An exposed protein strand poses a double chemical problem: its backbone needs hydrogen-bond partners, while the greasy side chains beside it need shelter from water. This site, on an ATP-binding cassette domain-containing protein from Muribaculaceae, offers several such strands, bordered by charged residues. Every structure and binding effect described here is a computed prediction, and nothing has been measured.

The target sequence is: MEIAFICERTARIDGSILENVVVNCNNYDESRLIKCVEIASIRREIESLPKSYDTILSHSNMCLSKGQIQRILIARAIYKDADIYLFDEIINCLGEQMGNDIIEKIDLFLKEKTRIYTTHRHQILKNSDYIYYLQDGYVSDLGTYEELHKRSRL

The starting minibinder is: MSEEEREEYERLRKSLERILEPIIESRPKPKIVILSQEDRKLFSDVLQEAVERAAKRSKAPLTYA

Predicted complex (target, then binder):
Amino acid sequence: MEIAFICERTARIDGSILENVVVNCNNYDESRLIKCVEIASIRREIESLPKSYDTILSHSNMCLSKGQIQRILIARAIYKDADIYLFDEIINCLGEQMGNDIIEKIDLFLKEKTRIYTTHRHQILKNSDYIYYLQDGYVSDLGTYEELHKRSRL
Amino acid sequence: MSEEEREEYERLRKSLERILEPIIESRPKPKIVILSQEDRKLFSDVLQEAVERAAKRSKAPLTYA
């Protein structure tokens, strides 16, 4: 069983944008790459760079914001063909509308996969199958957004 | 890590593992959100380990057609 992880602490690798998304630049699915950078809302920004996907992500390369790098890492996570996707606070540094739009596109792309998000964003909580409310080291409540809202958990 | 921190880690990991096992085996495959009040540093590491352990125990290959 394959698991894809991304969290706030996930770092870019030293290498090109392409290497950061597909990992194996010698054998990758170009149509899947394009789909994933579209889902992460980063395709236009990458293709506007002088070296496009060959742009090197290094400590000295300051042309990309923290949010742009995060969206490249989101594309990396969803490019992986996994059975389970764990998305741990992956849109915190993104604007509200952009983050919500990215999650919606992820949900459509990965609709046949198990997805586990951690987030405090109400839009994402509203559109989940179940919310597990974790407090003091255990699950203290479980329900839909509406149920937890009525119990003042939200 | 102190002994108290290790015990807290293990309690949280076991709690998460217990809820994750049925999620990982669930059909149709769900969208789940965990809304956590825990310390982010400890929680992120514990969550990753709990998912890995739950996935190992759920090895039924539904690979085919």
């Amino acid at each position: 069983m394959e698991i894809a992880f991304i969290c706030e602490r996930t770092a870019r690798i030293d290498g090109s944008i392409l290497e950061n998304v597909v990992v194996n630049c010698n054998n990758y699915d170009e149509s899947r790459l394009i789909k994933c950078v579209e889902i992460a809302s980063i395709r236009r920004e990458i293709e506007s760079l002088p070296k496009s996907y060959d742009t090197i992500l290094s400590h000295s390369n300051m042309c990309l914001s923290k949010g742009q790098i995060q969206r490249i890492l989101i594309a990396r996570a969803i490019y992986k063909d996994a059975d389970i996707y764990l998305f741990d606070e992956i849109i915190n540094c993104l604007g509200e509308q952009m983050g919500n739009d990215i999650i919606e596109k992820i949900d459509l792309f990965l609709k046949e996969k198990t997805r586990i998000y951690t987030t405090h964003r109400h839009q994402i909580l509203k559109n989940s199958d179940y919310i597990y409310y974790l407090q003091d080291g255990y699950v203290s409540d479980l329900g839909t957004y509406e149920e937890l809202h009525k119990r003042s958990r939200l | 890590m102190s002994e108290e921190e290790r015990e807290e880690y293990e309690r949280l990991r076991k709690s998460l593992e217990r809820i994750l096992e049925p999620i990982i085996e669930s059909r149709p495959k769900p969208k789940i959100v965990i809304l956590s009040q825990e310390d982010r540093k400890l929680f992120s590491d514990v969550l990753q380990e709990a998912v890995e352990r739950a996935a190992k125990r759920s090895k039924a290959p539904l690979t085919y057609a």

The 65-residue binder slots a strand, residues 30 to 36, between target strands, with its two helices lying alongside. Each design is compared with the working design, the best one so far.

The first design changes leucine 20 to isoleucine, isoleucine 32 to valine and alanine 65 to isoleucine. Leu20 grazes the target's Ile116, Ile32 lies against its Tyr130 and Tyr132, and the terminal Ala65 has no lasting contact. The result is a predicted gain, and this becomes the working design. Ile65 nestles among the target's Ala4, Phe5, Ile6, Arg76, Ala77 and Lys80, with backbone hydrogen bonds to Phe5 and Arg76. Anchoring the tail is the likeliest benefit, though the mutations are not tested separately.

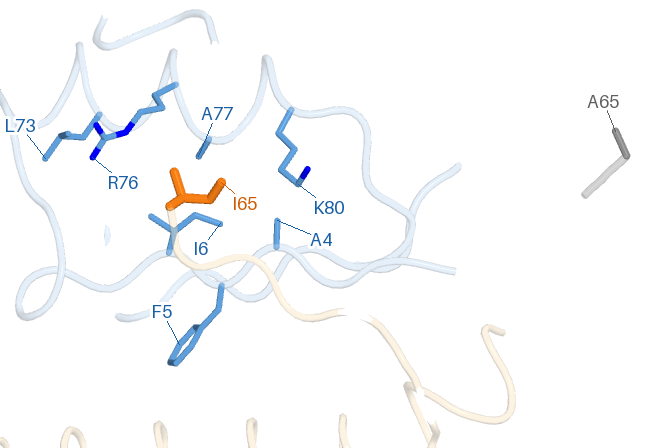
Alanine 65 to isoleucine near the target's Phe5, Ile6 and Arg76, with the old side chain gray, the new one orange and target residues blue. Each close-up shows one of several predicted models, with close polar atoms joined by dashes; the discussion ignores those that don't recur across predictions.

Next come leucine 12 to histidine, lysine 31 to aspartate and isoleucine 34 to serine. Leu12 touches the target's Gly137, Lys31 forms a salt bridge with its Asp107, and Ile34 covers its Ile116, Thr118 and Leu134. The predicted loss is large, with no reliable placement of the binder. Aspartate would face a like charge, and serine would leave a greasy patch uncovered.

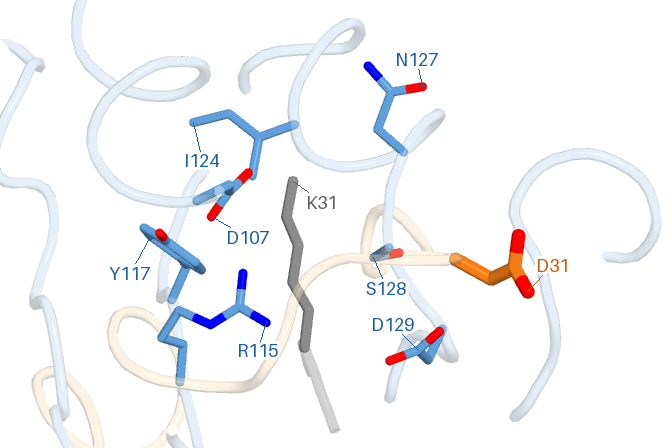
Lysine 31 to aspartate, overlaid on the earlier pose near the target's Asp107, Tyr117 and Asp129.

Another design pairs valine 33 to glycine with glutamine 37 to asparagine. Val33 rests on the target's Tyr117 and Leu125, and Gln37 on its Tyr133 and Gln135. This is predicted to destabilize the complex greatly, leaving its arrangement uncertain. Glycine may loosen the strand, but neither mutation can be blamed individually.

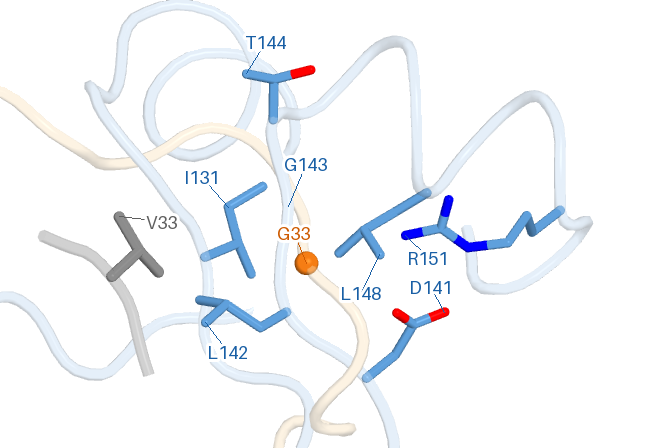
Valine 33 to glycine, overlaid on the earlier pose with the target's Ile131, Leu142 and Leu148.

Isoleucine 34 to threonine, leucine 35 to aspartate and arginine 40 to glutamine arrive together. Ile34 covers the target's Ile116 patch, Leu35 meets its His120, Leu125 and Tyr133, and Arg40 pairs with its Asp88. The set is computed to be highly unfavorable, and no dependable structure emerges. Polar groups probably suit these sheltered strand positions poorly, and glutamine cannot form the salt bridge.

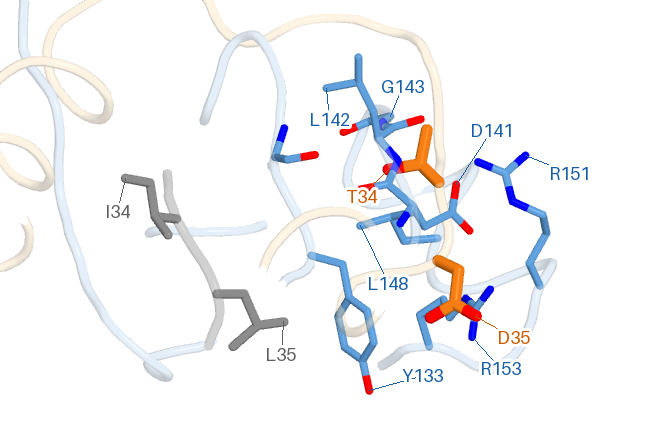
Leucine 35 to aspartate and isoleucine 34 to threonine, overlaid on the earlier pose with the target's Ile131 and Tyr133.

Serine 15 to threonine now accompanies valine 33 to glycine. Ser15 hydrogen-bonds to the backbone of the target's Gly137, while Val33 sits against its Tyr117 and Leu125. A large predicted loss follows, again without a trustworthy pose. Glycine is a shared suspect with the earlier pair, though its effect may depend on the surrounding sequence.

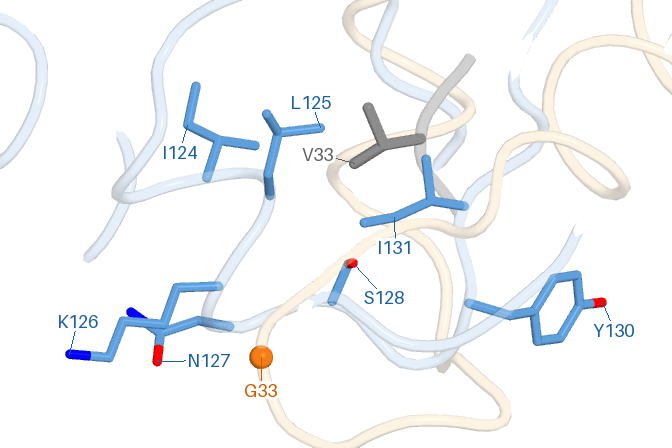
Valine 33 to glycine, overlaid on the earlier pose near the target's Ile124, Leu125 and Ser128.

The next mutations are leucine 12 to isoleucine, leucine 35 to methionine and alanine 55 to threonine. The old residues touch the target at Gly137, around Leu125 and, faintly, at Ile3, respectively. The combination is computed to be unfavorable. Met35 reaches further, along the target's Thr119 to His122, but the binder's Ile19 and Ile34 lose contact with the target's Leu134. Those losses, or methionine's flexibility, may outweigh the added reach.

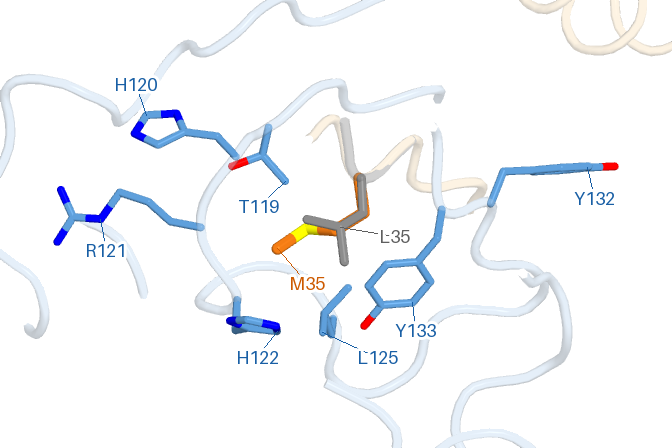
Leucine 35 to methionine beside the target's His120, His122, Leu125 and Tyr133.

Isoleucine 23 to proline is tried with proline 61 to phenylalanine. Ile23 leans on the target's Ile116, and Pro61 makes a backbone hydrogen bond with its Ile3. The pair is predicted to destabilize the complex severely, and the binder cannot be placed with confidence. Proline lacks the amide hydrogen a helix needs, so it plausibly disrupts the first helix.

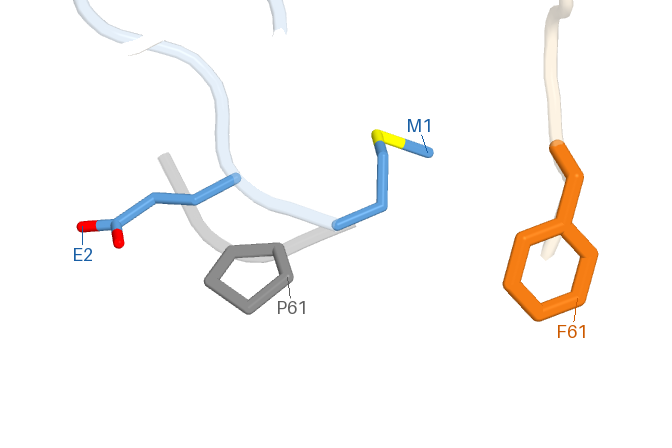
Proline 61 to phenylalanine, overlaid on the earlier pose near the target's Met1 and Glu2.

Then come arginine 27 to histidine and leucine 35 to isoleucine. Arg27 touches the target's Met1, and Leu35 its His120, Leu125 and Tyr133. This is predicted to stabilize the complex, and both mutations enter the working design. His27 makes no lasting contact, while Ile35 gives up the target's His120 but keeps the other partners and its backbone pairing. Isoleucine branches close to the backbone, which favors strands and may explain the benefit, although His27 could contribute.

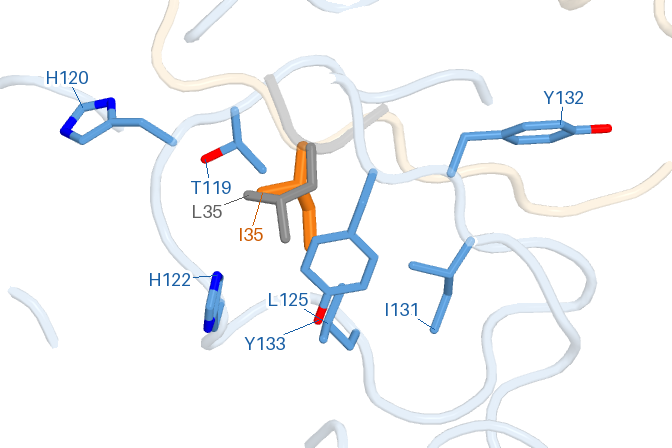
Leucine 35 to isoleucine near the target's His120, Leu125 and Tyr133.

The following design combines glutamate 8 to leucine, valine 33 to glycine and isoleucine 65 to valine. Glu8 has no regular partner, Val33 meets the target's Tyr117, Ile124 and Leu125, and Ile65 fills the pocket by its Ala77. Predicted binding is essentially unchanged, so the working design stays. Leu8 touches the target's Asp136, Val65 keeps most of the pocket, and Gly33 preserves the backbone pairing. Glycine is thus tolerated here, perhaps because Ile35 steadies the strand or Leu8 compensates.

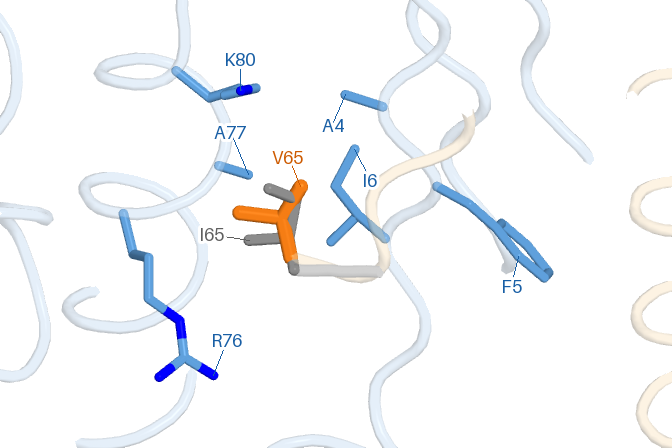
Isoleucine 65 to valine among the target's Ala4, Ile6, Arg76 and Ala77.

Isoleucine 35 to leucine is joined by phenylalanine 43 to leucine and leucine 47 to aspartate. Ile35 contacts the target's Leu125 and Tyr133, Phe43 its Thr118, and Leu47 its Phe5, Leu86 and Asp88. The outcome is a large predicted loss. Both new leucines keep their predecessors' partners, but Asp47 disengages. A carboxylate probably fits badly between the target's hydrophobic residues and its acidic Asp88.

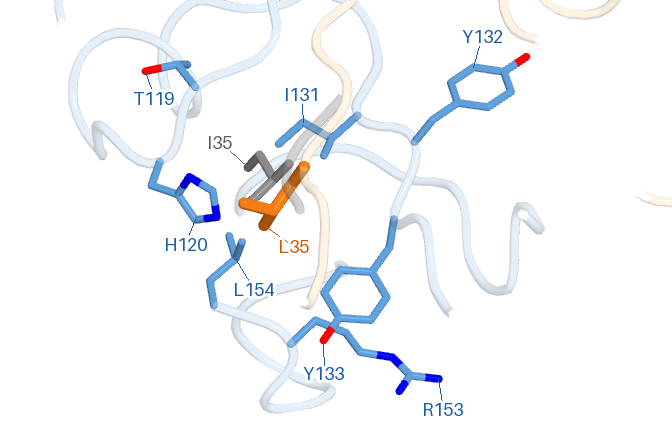
Isoleucine 35 to leucine beside the target's His120, Tyr132 and Tyr133.

Next are proline 30 to phenylalanine, isoleucine 34 to tyrosine and leucine 62 to valine. Pro30 lies against the target's Thr114, Asp129 and Tyr130, Ile34 covers its Ile116, Thr118 and Leu134, and Leu62 touches its Ile3. These are computed to be unfavorable together. Phe30 loses the target's Thr114 and Tyr130, and Tyr34 trades its Thr118 for Tyr132. Backbone pairing survives, so the bulky rings may simply fit less snugly.

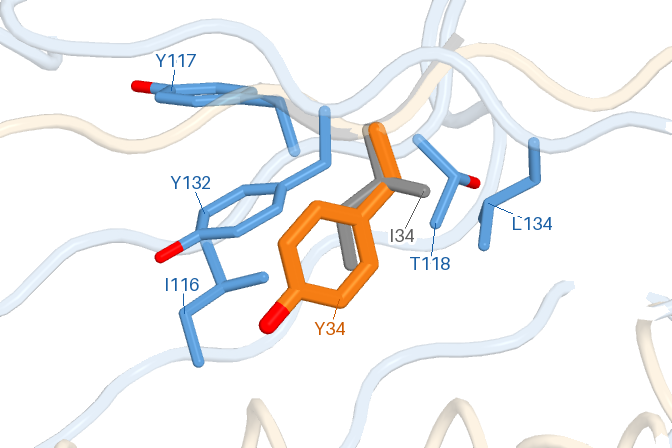
Isoleucine 34 to tyrosine near the target's Ile116, Tyr132 and Leu134.

Lysine 31 to asparagine comes with isoleucine 65 to valine. Lys31 bridges to the target's Asp107 and hydrogen-bonds to its backbone at Ile124 and Lys126, while Ile65 anchors the tail. The design is predicted to destabilize the complex. Asn31 still hydrogen-bonds to the target's Asp107 but loses the charge pairing and both of those backbone partners. Val65 also slips from the target's Ile6, so both mutations may cost something.

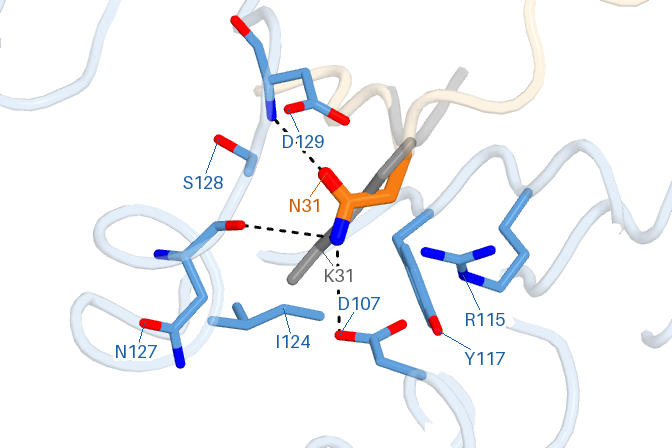
Lysine 31 to asparagine near the target's Asp107, Arg115 and Tyr117.

Another pair is isoleucine 20 to leucine and glutamine 37 to asparagine. Ile20 brushes the target's Leu86 and Ile116, and Gln37 hydrogen-bonds to the backbone of its His120. A predicted loss results. Leu20 settles against the target's Ile116, but Asn37 only skims its Leu134 and Gln135. The shorter amide may be unable to reach the old partner.

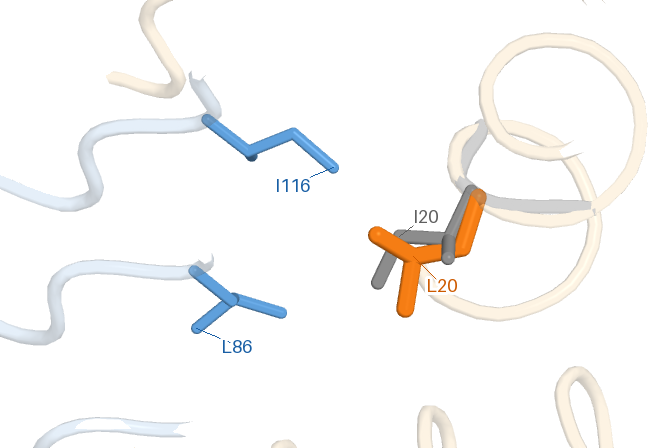
Isoleucine 20 to leucine beside the target's Leu86 and Ile116.

Isoleucine 20 to tryptophan, isoleucine 35 to glutamine and leucine 47 to isoleucine follow. Ile20 and Leu47 both lie near the target's Leu86, and Ile35 against its Leu125 and Tyr133. The design is computed to be strongly unfavorable, with no credible bound arrangement. Tryptophan may crowd the interface, while glutamine puts a polar group on a hydrophobic surface.

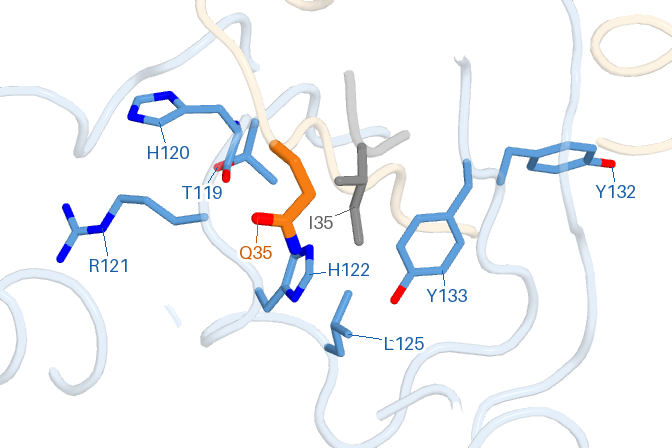
Isoleucine 35 to glutamine, overlaid on the earlier pose near the target's His120, Leu125 and Tyr133.

The next set is arginine 11 to tyrosine, lysine 29 to aspartate and glutamate 38 to alanine. Arg11 and Glu38 hydrogen-bond to the target's backbone at Asp136, and Lys29 lies along its Glu112 to Thr114. This brings a predicted loss. Those hydrogen bonds vanish, and Asp29 sits near the target's Asp129, where repulsion probably adds to the cost.

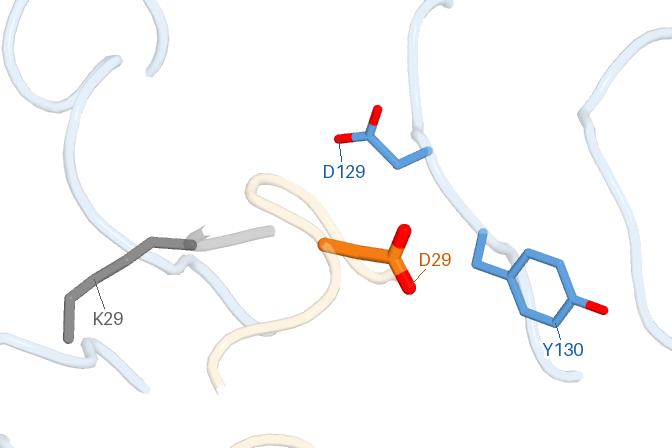
Lysine 29 to aspartate near the target's Asp129 and Tyr130.

Isoleucine 19 to tyrosine appears with glutamine 37 to histidine and phenylalanine 43 to lysine. Ile19 touches the target's Tyr132 and Val139, Gln37 its His120 backbone, and Phe43 its Thr118. The trio is predicted to destabilize the complex substantially. Tyr19 and His37 both find new hydrogen bonds, whereas Lys43 loses touch with the target. Replacing an aromatic ring with a charge may be the problem, but the contacts hardly explain so large an effect.

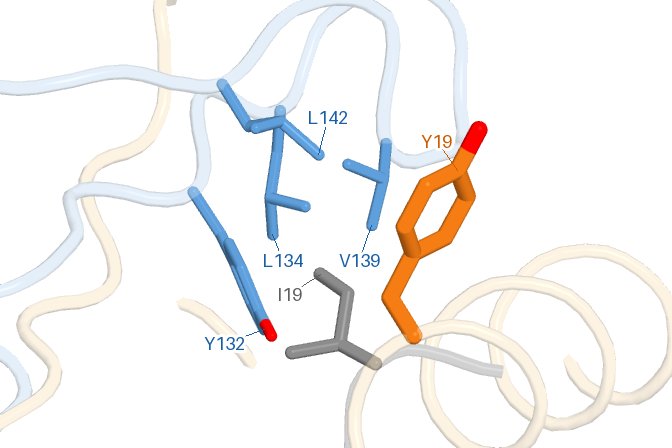
Isoleucine 19 to tyrosine among the target's Tyr132, Val139 and Leu142.

Valine 32 to isoleucine, isoleucine 35 to leucine and aspartate 45 to glutamate are tried together. Val32 meets the target's Ile116, Tyr130 and Tyr132, Ile35 its Leu125 and Tyr133, and Asp45 pairs with its Arg9. The result is computed to be unfavorable. Glu45 keeps the salt bridge and Leu35 adds the target's His120, but Ile32 loses its Tyr130. Undoing the earlier strand mutations may be responsible.

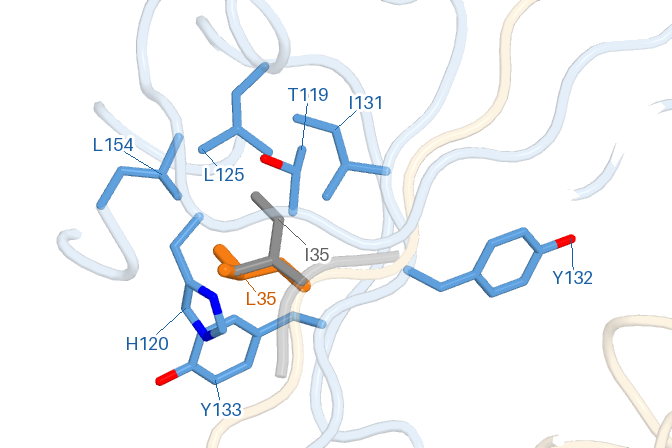
Isoleucine 35 to leucine near the target's His120, Leu125 and Tyr133.

Serine 15 to threonine is paired with lysine 31 to asparagine. Ser15 bonds to the backbone of the target's Gly137, and Lys31 bridges to its Asp107. The pair gives a predicted loss. Thr15 keeps its bond and adds the target's Tyr138, so the neutral, shorter Asn31 is the likelier cause.

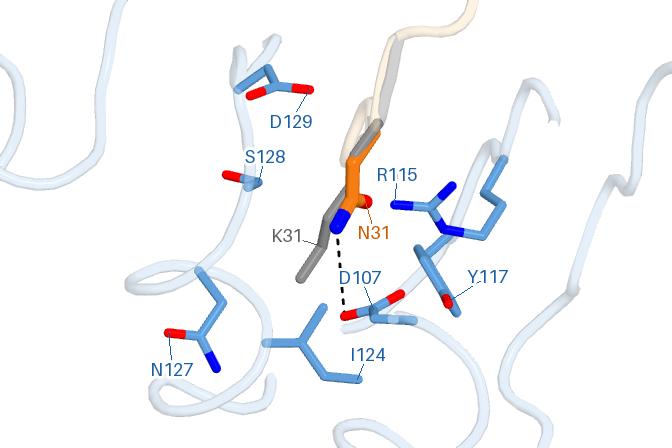
Lysine 31 to asparagine beside the target's Asp107, Tyr117 and Ser128.

The best design overall is the working design carrying Ile20, His27, Val32, Ile35 and Ile65. It shows a large predicted gain over the start, with a confidently modelled interface.

Its sequence is: MSEEEREEYERLRKSLERIIEPIIESHPKPKVVIISQEDRKLFSDVLQEAVERAAKRSKAPLTYI

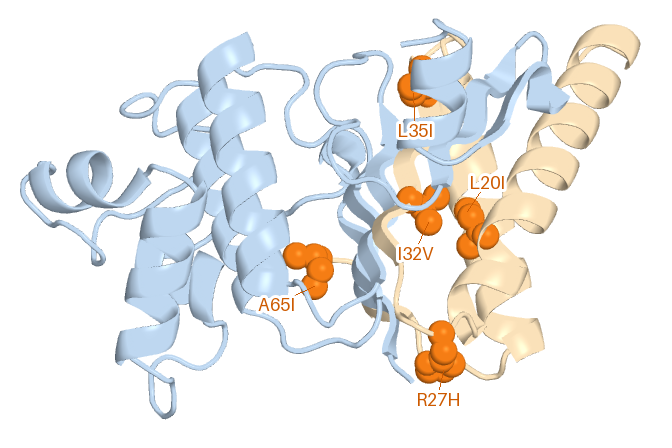
The whole final complex, with the target pale blue, the binder pale orange and side chains that differ from the start as orange spheres.

For this target, the predictions favor a binder strand at positions 30 to 36, paired on both edges and carrying compact, branched hydrophobic residues: Val32, Val33, Ile34 and Ile35. They favor lysine at 31 facing the target's Asp107, and a branched hydrophobic residue at 65 in the pocket by its Ile6 and Ala77. The binder's helices appear best served by hydrophobic residues at 19, 23, 43 and 47 and an acid at 45 facing the target's Arg9. Around the rim, the binder's Arg11, Gln37 and Glu38 supply hydrogen bonds to the target's backbone.

The predictions disfavor designs with polar residues at 34 or 35, acids at 29, 31 or 47, bulky rings at 20, 30 or 34, or proline within the first helix, and glycine at 33 is a gamble. Because every design changes several residues at once, each of these preferences remains an inference.